Researcher: The target is the VWFC domain of human CCN family member 3: DNCVFDGVIYRSGEKFQPSCKFQCTCRDGQIGCVPRCQLDVLLPEPNCPAPRKVEVPGECCEKWICG

The starting antibody Fv, numbered sequentially along each chain, is: VH: QVQLVQSGAEVKKPGASVKVSCKASGYTFTDYVMNWMRQAPGQGLEWMGWIIIEIRATTYADKFQGRVTFTLDTSISTAYMELSRLRSDDTAVYYCARAAVHSPTFTVDKWGQGTLVTVSS VL: DVVMTQSPLSLPVTLGQPASISCRSSQSLVNSNGINALHWYLQKPGQSPQLLIYLASNRFWGVPDRFSGSGSGTDFTLKISRVEAEDVGVYYCMQTVESPYTFGQGTKLEIK

Here is the predicted structure of the unmutated complex.
Amino acid sequence: DNCVFDGVIYRSGEKFQPSCKFQCTCRDGQIGCVPRCQLDVLLPEPNCPAPRKVEVPGECCEKWICG
Amino acid sequence: QVQLVQSGAEVKKPGASVKVSCKASGYTFTDYVMNWMRQAPGQGLEWMGWIIIEIRATTYADKFQGRVTFTLDTSISTAYMELSRLRSDDTAVYYCARAAVHSPTFTVDKWGQGTLVTVSS
Amino acid sequence: DVVMTQSPLSLPVTLGQPASISCRSSQSLVNSNGINALHWYLQKPGQSPQLLIYLASNRFWGVPDRFSGSGSGTDFTLKISRVEAEDVGVYYCMQTVESPYTFGQGTKLEIK
């Protein structure tokens, strides 16, 4: 079975990247994704006010900042 | 404060479906992945799958493939899990749990309070 | 599927004494960047699980320093240097290297 993602048709077994942050595979009509970003950055602190992601120039993977 | 608040307990008959909601607050909903787990009474934890909220991509554990669907309503920061064709061995507490998209290994750091779904004749 | 095996499954401990919980995986939990995708959770009675240790050895925010994690590859250990009454509950290891993500069977820690 094919997969449809964001208007594009993928064959079973086909891999695609909906963004640089994810690698996805179509398997018999189902889409499975794994994250590609390997962070050296620890989890955001629980008391981080308004946590958000910001781009790092020249890099795919974003970093967390607190408000 | 980060919160994941789930819908209330449900009692269902075999063959029915259940839809559990999980409302997020205190963080940017689309920056995270939502996992769903369950825990049968007196037993351990079982991963059911996840949805990458930013791209709406789902991964279901093979055991639940064909019976489970994850959906979202981003306007109210809410994730949903629907499990169909319920059986008595689906009786469990169902949890939503978030993980950061940029976590190097998909680390879950916050769980909802759980939703008991009881399936009995 | 990656099978996660915890031991012991039941752990009665005297207050103030150390405790140690083992987690073994059926395959390496090291990702391509050399990071162990193994995490520890505590589920206190009547509560949802809470994160204690992530990536084998990193203590999550707010977790007391009497908790520590170690190990790599297929063998991991959670240690509590001095057990307190609030530590009662079921401890789970979880791998996130390969779908489906899987948990150990749980270790029930009780005060004897």

Modeller: All structures and binding outcomes here are computed predictions, not measurements.

Researcher: Does heavy-chain P104R with light-chain I35N raise binding?

Modeller: P104 in CDR-H3 has no stable contact, and I35 in CDR-L1 grazes target Q38. Predicted binding is flat, so the starting design remains the reference. Arginine reaches target R36 and Q38, but the pose shifts and light-chain contacts are lost, perhaps cancelling the gain.

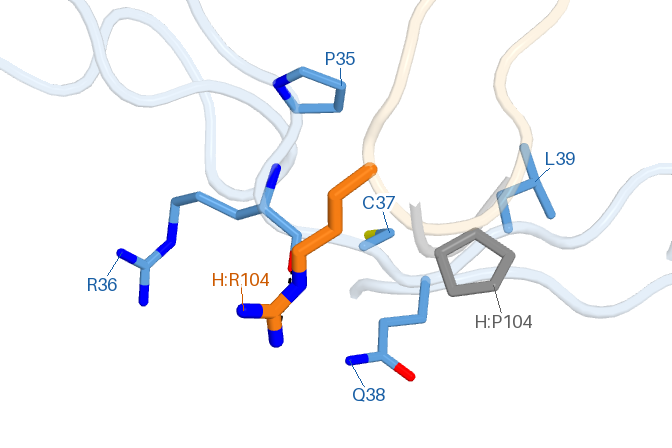
Heavy-chain P104R beside target R36 and Q38, with the old side chain gray, the new orange and target residues blue. These views use one predicted model apiece and draw its polar contacts as dashes; the text counts only contacts that most of the models share.

Researcher: Is light-chain Y54R/F60S worth synthesizing for tighter binding?

Modeller: Framework Y54 rests against target L42, while F60 in CDR-L2 has no regular partner. Probably not; predicted binding looks unchanged. The mutant's pose is too uncertain to explain why.

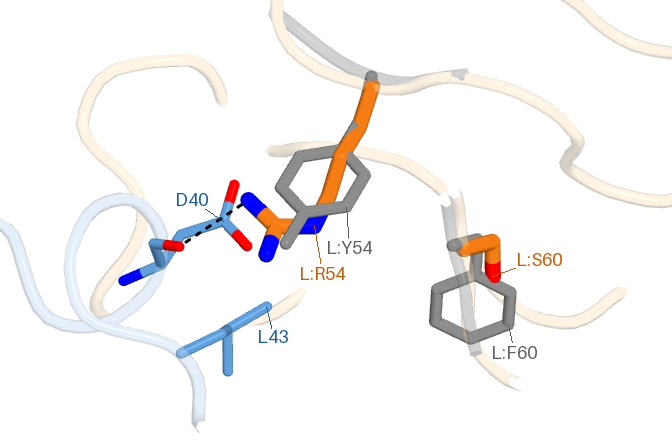
Light-chain Y54R/F60S near target D40 and L43, with the old binder overlaid on the new pose.

Researcher: Which way does affinity move with heavy-chain I52S/P104E?

Modeller: I52 in CDR-H2 touches target F22 and C33; P104 has no lasting contact. Predicted affinity moves downward. No reliable pose emerges, and although losing a hydrophobic contact could hurt, neither substitution can be singled out.

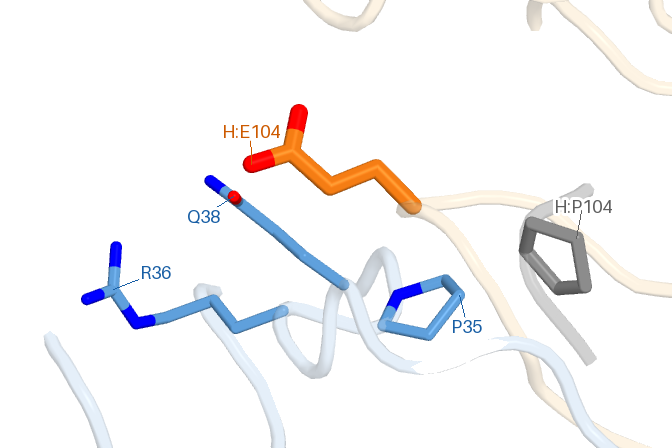
Heavy-chain P104E near target R36 and Q38, with the old binder overlaid on the new pose.

Researcher: Give me a call on heavy-chain H102Q: keep, cut or indifferent?

Modeller: H102 in CDR-H3 lies against target L39. Keep; predicted binding improves, and this becomes the reference. Glutamine contacts target C37, L39 and E62, hydrogen bonding to the L39 backbone and to both backbone and side chain of E62. Its flexible amide probably reaches polar partners that the rigid ring misses.

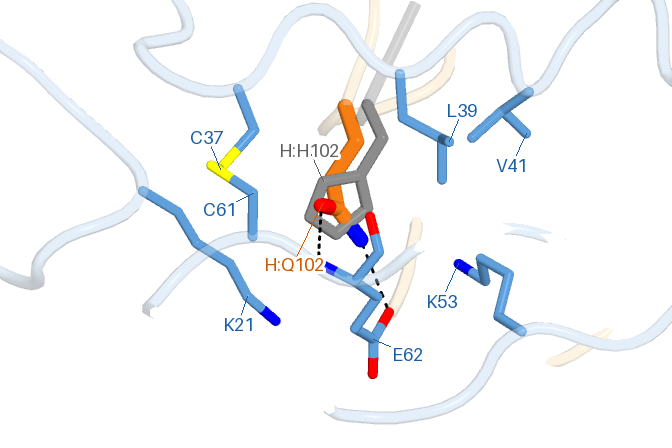
Heavy-chain H102Q among target C37, L39 and E62.

Researcher: Say whether heavy-chain E54W raises binding.

Modeller: E54 in CDR-H2 forms a salt bridge with target K21. Predicted binding falls sharply. There is no dependable pose, but replacing a complementary charge with a bulky neutral ring is a plausible cause.

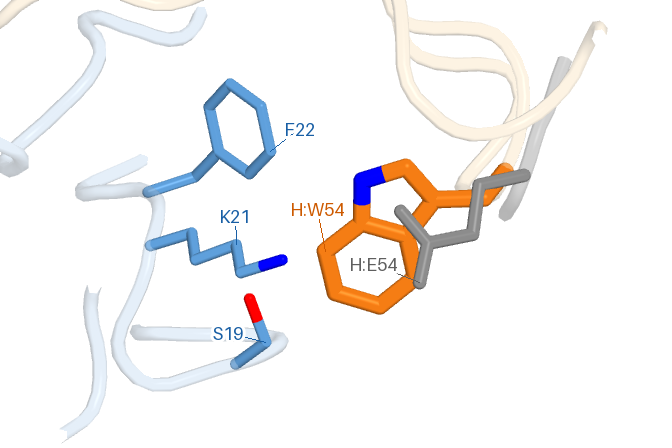
Heavy-chain E54W near target S19, K21 and F22.

Researcher: Is heavy-chain P104L worth making?

Modeller: In the current reference, P104 touches target Q38. No, the mutant is predicted to bind worse. Leucine meets target R36 instead, and the pose shifts, costing CDR-H2 contacts with target F5 and G32. Proline may help set the loop's shape.

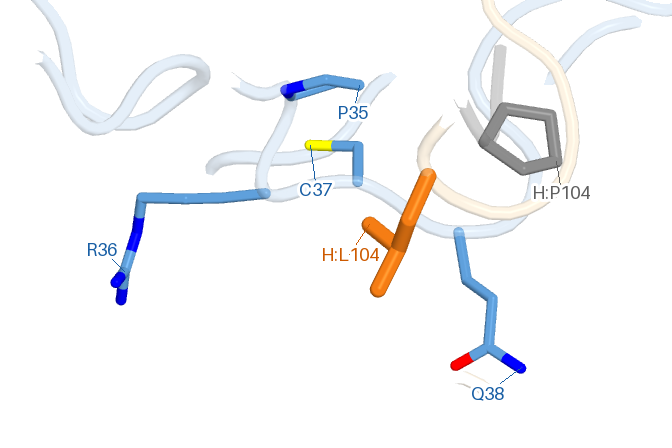
Heavy-chain P104L beside target R36 and Q38.

Researcher: Where does affinity go with heavy-chain T58L plus light-chain N33T?

Modeller: T58 in CDR-H2 brushes target Q30 and I31, and N33 in CDR-L1 hydrogen bonds to target Q38. Modelled affinity goes down. Leucine adds no real contact, while threonine still touches Q38 without bonding. A backbone bond between heavy-chain S103 and target C37 also disappears, so lost hydrogen bonds may explain the decline.

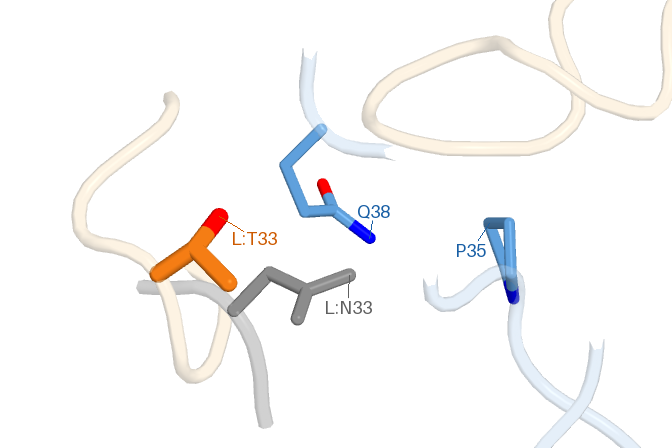
Light-chain N33T near target P35 and Q38.

Researcher: Keep, cut or indifferent on heavy-chain T59A?

Modeller: T59 in CDR-H2 hydrogen bonds to the backbone of target I31. Indifferent; computed binding is flat. Alanine lacks the hydroxyl and loses that bond, but new heavy-chain contacts with target P46 and P51 may compensate.

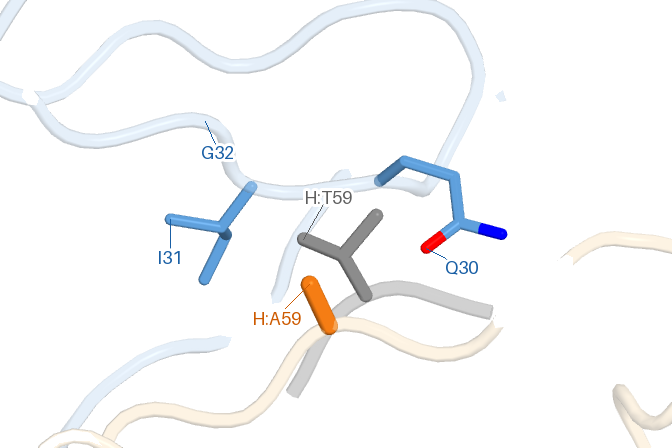
Heavy-chain T59A beside target Q30 and I31.

Researcher: Does heavy-chain T105V raise binding?

Modeller: T105 in CDR-H3 only skims target P35. Predicted binding holds level. Valine skims it too, suggesting that hydroxyl versus methyl matters little at such a peripheral position.

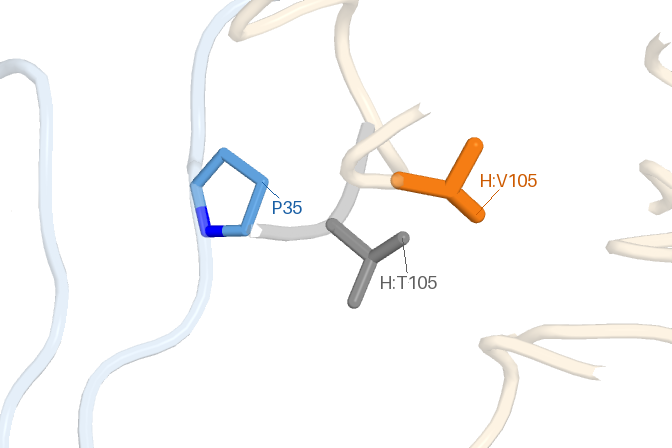
Heavy-chain T105V beside target P35.

Researcher: Would heavy-chain Y32I/P104S be worth synthesizing?

Modeller: Y32 in CDR-H1 has no persistent contact here, and P104 touches target Q38. No, expect weaker binding. Isoleucine finds target L42 and serine hydrogen bonds to Q38, but the pose moves. As with P104L, CDR-H2 loses contacts with target F5 and G32, though either substitution could be responsible.

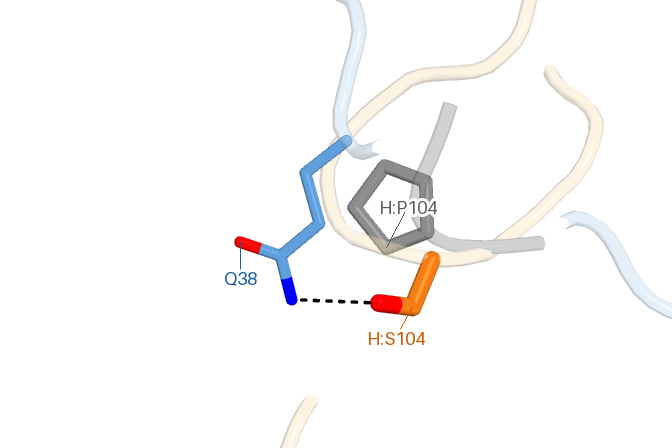
Heavy-chain P104S beside target Q38.

Researcher: Which direction does heavy-chain S103L take affinity?

Modeller: S103 in CDR-H3 shares a backbone-to-backbone hydrogen bond with target C37. The prediction is downward. Leucine lies along target P35 through Q38, the bond moves to Q38, and the pose shifts. The larger side chain may fit only by displacing the loop.

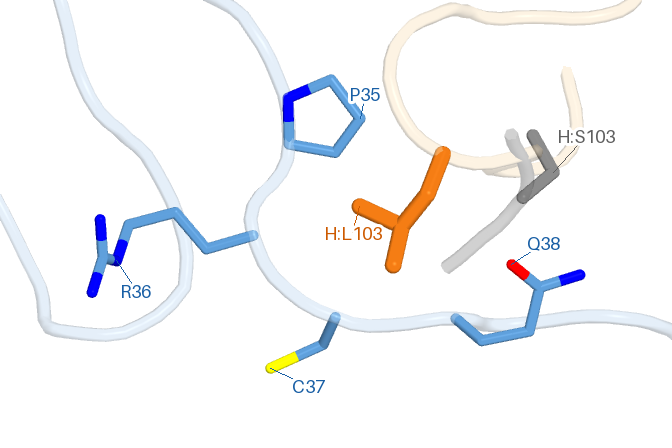
Heavy-chain S103L along target P35 through Q38, with the old binder overlaid on the new pose.

Researcher: What is your call on heavy-chain A57V with light-chain S99L?

Modeller: A57 in CDR-H2 just reaches target F5, and S99 in CDR-L3 has no settled partner. Keep; predicted binding improves, and both enter the reference. Valine nestles against target F5 and I31, while leucine grazes target G32. Better hydrophobic packing at heavy-chain 57 is a plausible reason, but the two effects are not separated.

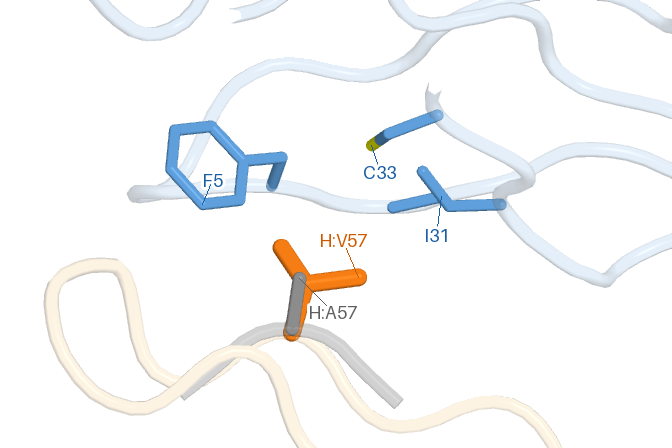
Heavy-chain A57V near target F5, I31 and C33.

Researcher: Say whether heavy-chain V57L raises binding.

Modeller: V57 sits against target F5 and I31. Predicted binding rises, making this the reference. Leucine retains both contacts and adds target C33, so its extra length probably fills this nonpolar patch more completely.

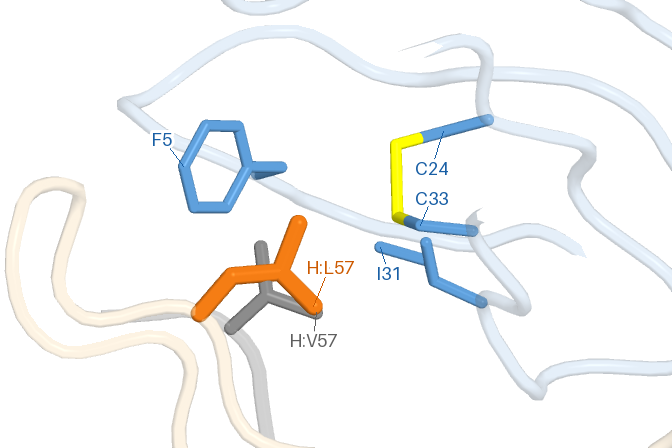
Heavy-chain V57L among target F5, C24, I31 and C33.

Researcher: Is heavy-chain L57A/S103L worth making for tighter binding?

Modeller: L57 covers target F5, I31 and C33, and S103 bonds to the backbone of target C37. No, it is predicted to bind worse. Alanine retains only F5, while leucine trades the backbone bond for contact with target V41 and L42. The salt bridge to target K21 also breaks. Given the earlier mutants, both substitutions probably contribute.

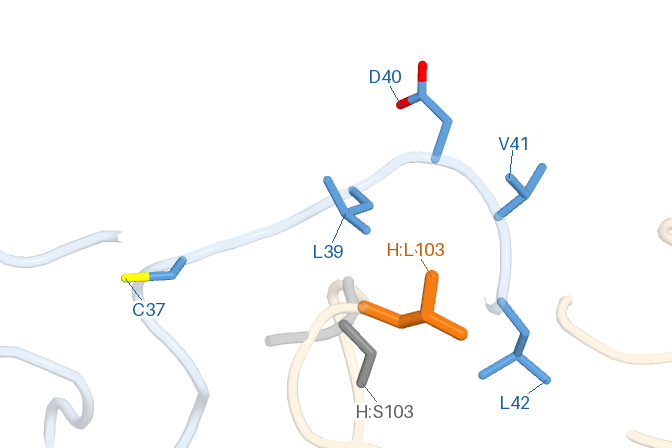
Heavy-chain S103L near target C37, V41 and L42.

Researcher: Which way does affinity move with heavy-chain L57I?

Modeller: L57 again starts on target F5, I31 and C33. Modelled affinity stays put, so leucine remains. Isoleucine misses C33, and heavy-chain D31 loses its salt bridge to target K53, but light-chain F60 picks up target L42 and L43, possibly balancing this.

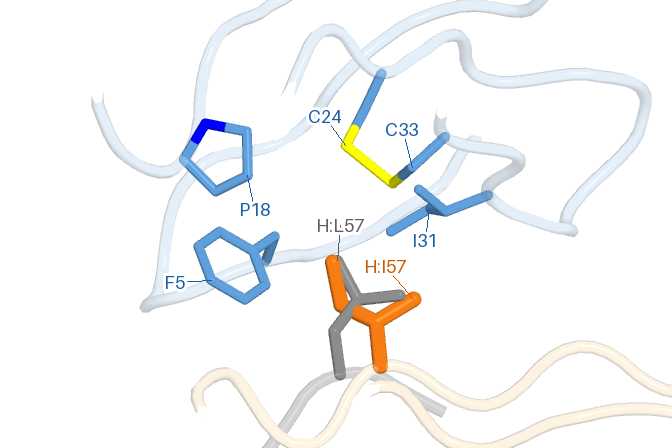
Heavy-chain L57I among target F5, I31 and C33.

Researcher: Keep, cut or indifferent on heavy-chain Q102Y/P104R?

Modeller: Q102 now touches target C37 and V41 and hydrogen bonds to the backbone of target E62; P104 brushes target P35 and Q38. Cut; predicted binding worsens. Tyrosine keeps only V41, while arginine bonds to Q38. Losing the glutamine's interactions, along with two contacts on target F22, may outweigh that new bond.

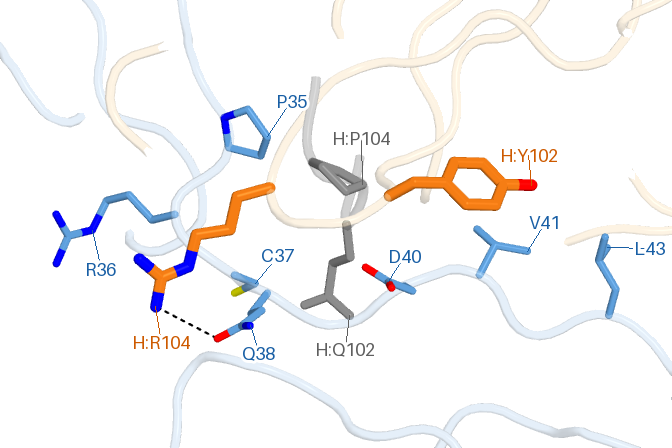
Heavy-chain Q102Y/P104R near target C37, Q38 and V41, with the old binder overlaid on the new pose.

Researcher: Does heavy-chain D31W/Q102R raise binding?

Modeller: D31 in CDR-H1 pairs with target K53 but sits near the like-charged target E62. Q102 contacts target C37, V41 and E62. Predicted binding drops. Tryptophan lies against target K53 and W64, and arginine turns to target Q38 and L42. The new packing probably fails to repay the lost salt bridge and hydrogen bond.

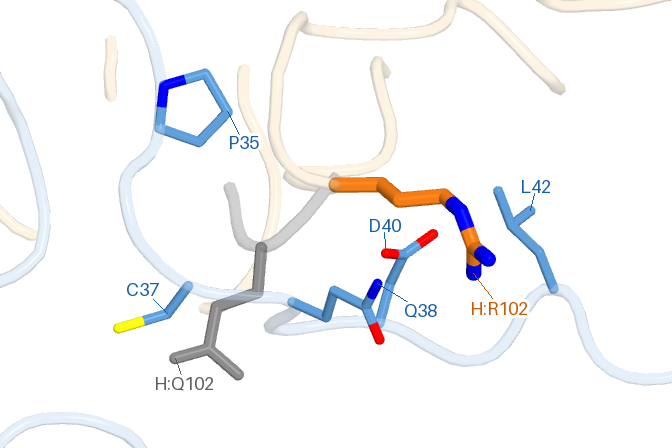
Heavy-chain Q102R near target Q38 and L42, with the old binder overlaid on the new pose.

Researcher: Is heavy-chain T59V/Q102I worth synthesizing?

Modeller: T59 and Q102 hydrogen bond to the backbones of target I31 and E62, respectively. No, predicted binding is far worse. Valine only grazes target Q30 and I31, isoleucine meets target D40 and V41, and the shifted pose breaks the existing salt bridges to target K21 and K53. Since T59A is tolerated, Q102I is the likelier cause, though it is not isolated.

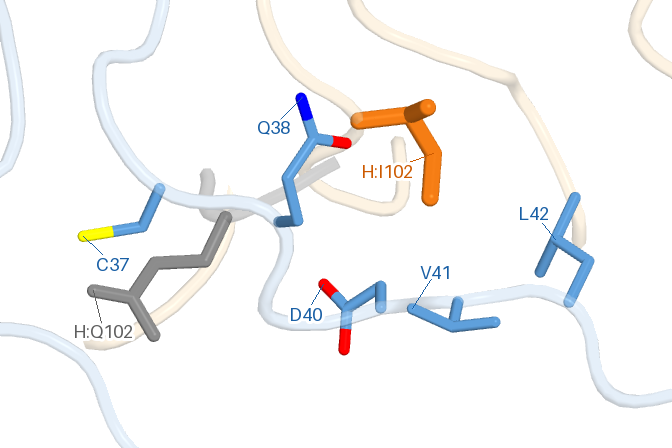
Heavy-chain Q102I near target D40 and V41, with the old binder overlaid on the new pose.

Researcher: Where does affinity go with heavy-chain V101I/S103G?

Modeller: V101 in CDR-H3 touches target K21 and F22, and S103 has its backbone bond to target C37. Predicted affinity moves slightly upward, and this becomes the reference. Isoleucine stays on F22 and glycine preserves the bond, although heavy-chain Q102 releases target E62. Heavy-chain F106 gains target C33, so the loop may settle a little better; neither substitution alone can take the credit.

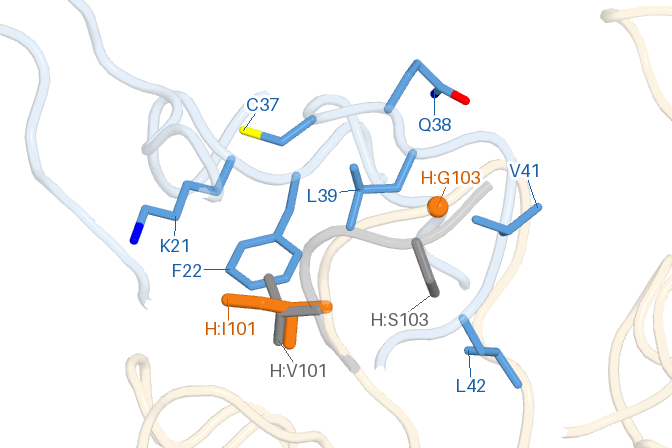
Heavy-chain V101I/S103G near target K21, F22 and C37.

Researcher: Which design is best overall?

Modeller: The one carrying heavy-chain A57L/V101I/H102Q/S103G and light-chain S99L. It is predicted to bind far better than the start, with a confidently modelled interface: VH: QVQLVQSGAEVKKPGASVKVSCKASGYTFTDYVMNWMRQAPGQGLEWMGWIIIEIRLTTYADKFQGRVTFTLDTSISTAYMELSRLRSDDTAVYYCARAAIQGPTFTVDKWGQGTLVTVSS VL: DVVMTQSPLSLPVTLGQPASISCRSSQSLVNSNGINALHWYLQKPGQSPQLLIYLASNRFWGVPDRFSGSGSGTDFTLKISRVEAEDVGVYYCMQTVELPYTFGQGTKLEIK

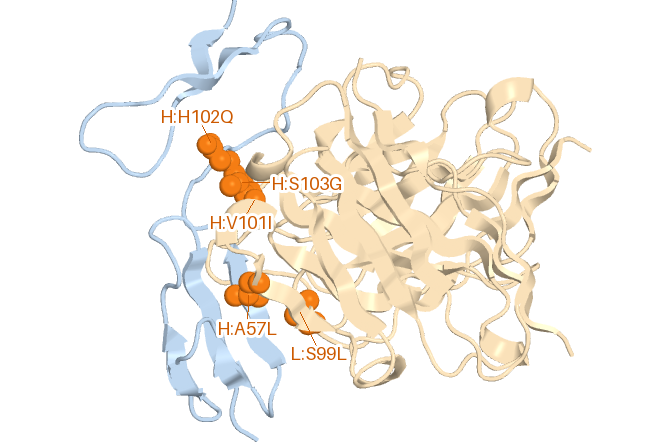
The final complex, with the target pale blue, the binder pale orange and side chains that differ from the start as orange spheres.

Researcher: What does this target want from a binder?

Modeller: The predictions favor hydrophobic cover over target F5, F22, I31 and C33, supplied by heavy-chain W50, I52, I55, L57, I101 and F106. At heavy-chain 57, leucine or isoleucine does best. Light-chain Y54, F60 and W61 cover the stretch from target V41 to E45, although replacing the first two together appears neutral.

Around that core, they favor an acidic heavy-chain 54 facing target K21 and glutamine at heavy-chain 102, which ends up touching target C37 and hydrogen bonding to target W64. Heavy-chain 103 is best kept small, preserving its backbone bond to C37, and no mutant replacing heavy-chain P104 improves predicted binding.

On the heavy chain, they argue against tryptophan at 54, leucine at 103 or 104 and, on evidence from paired substitutions only, tyrosine, arginine or isoleucine at 102. Extra contacts bring no predicted gain here when they come with a shifted pose.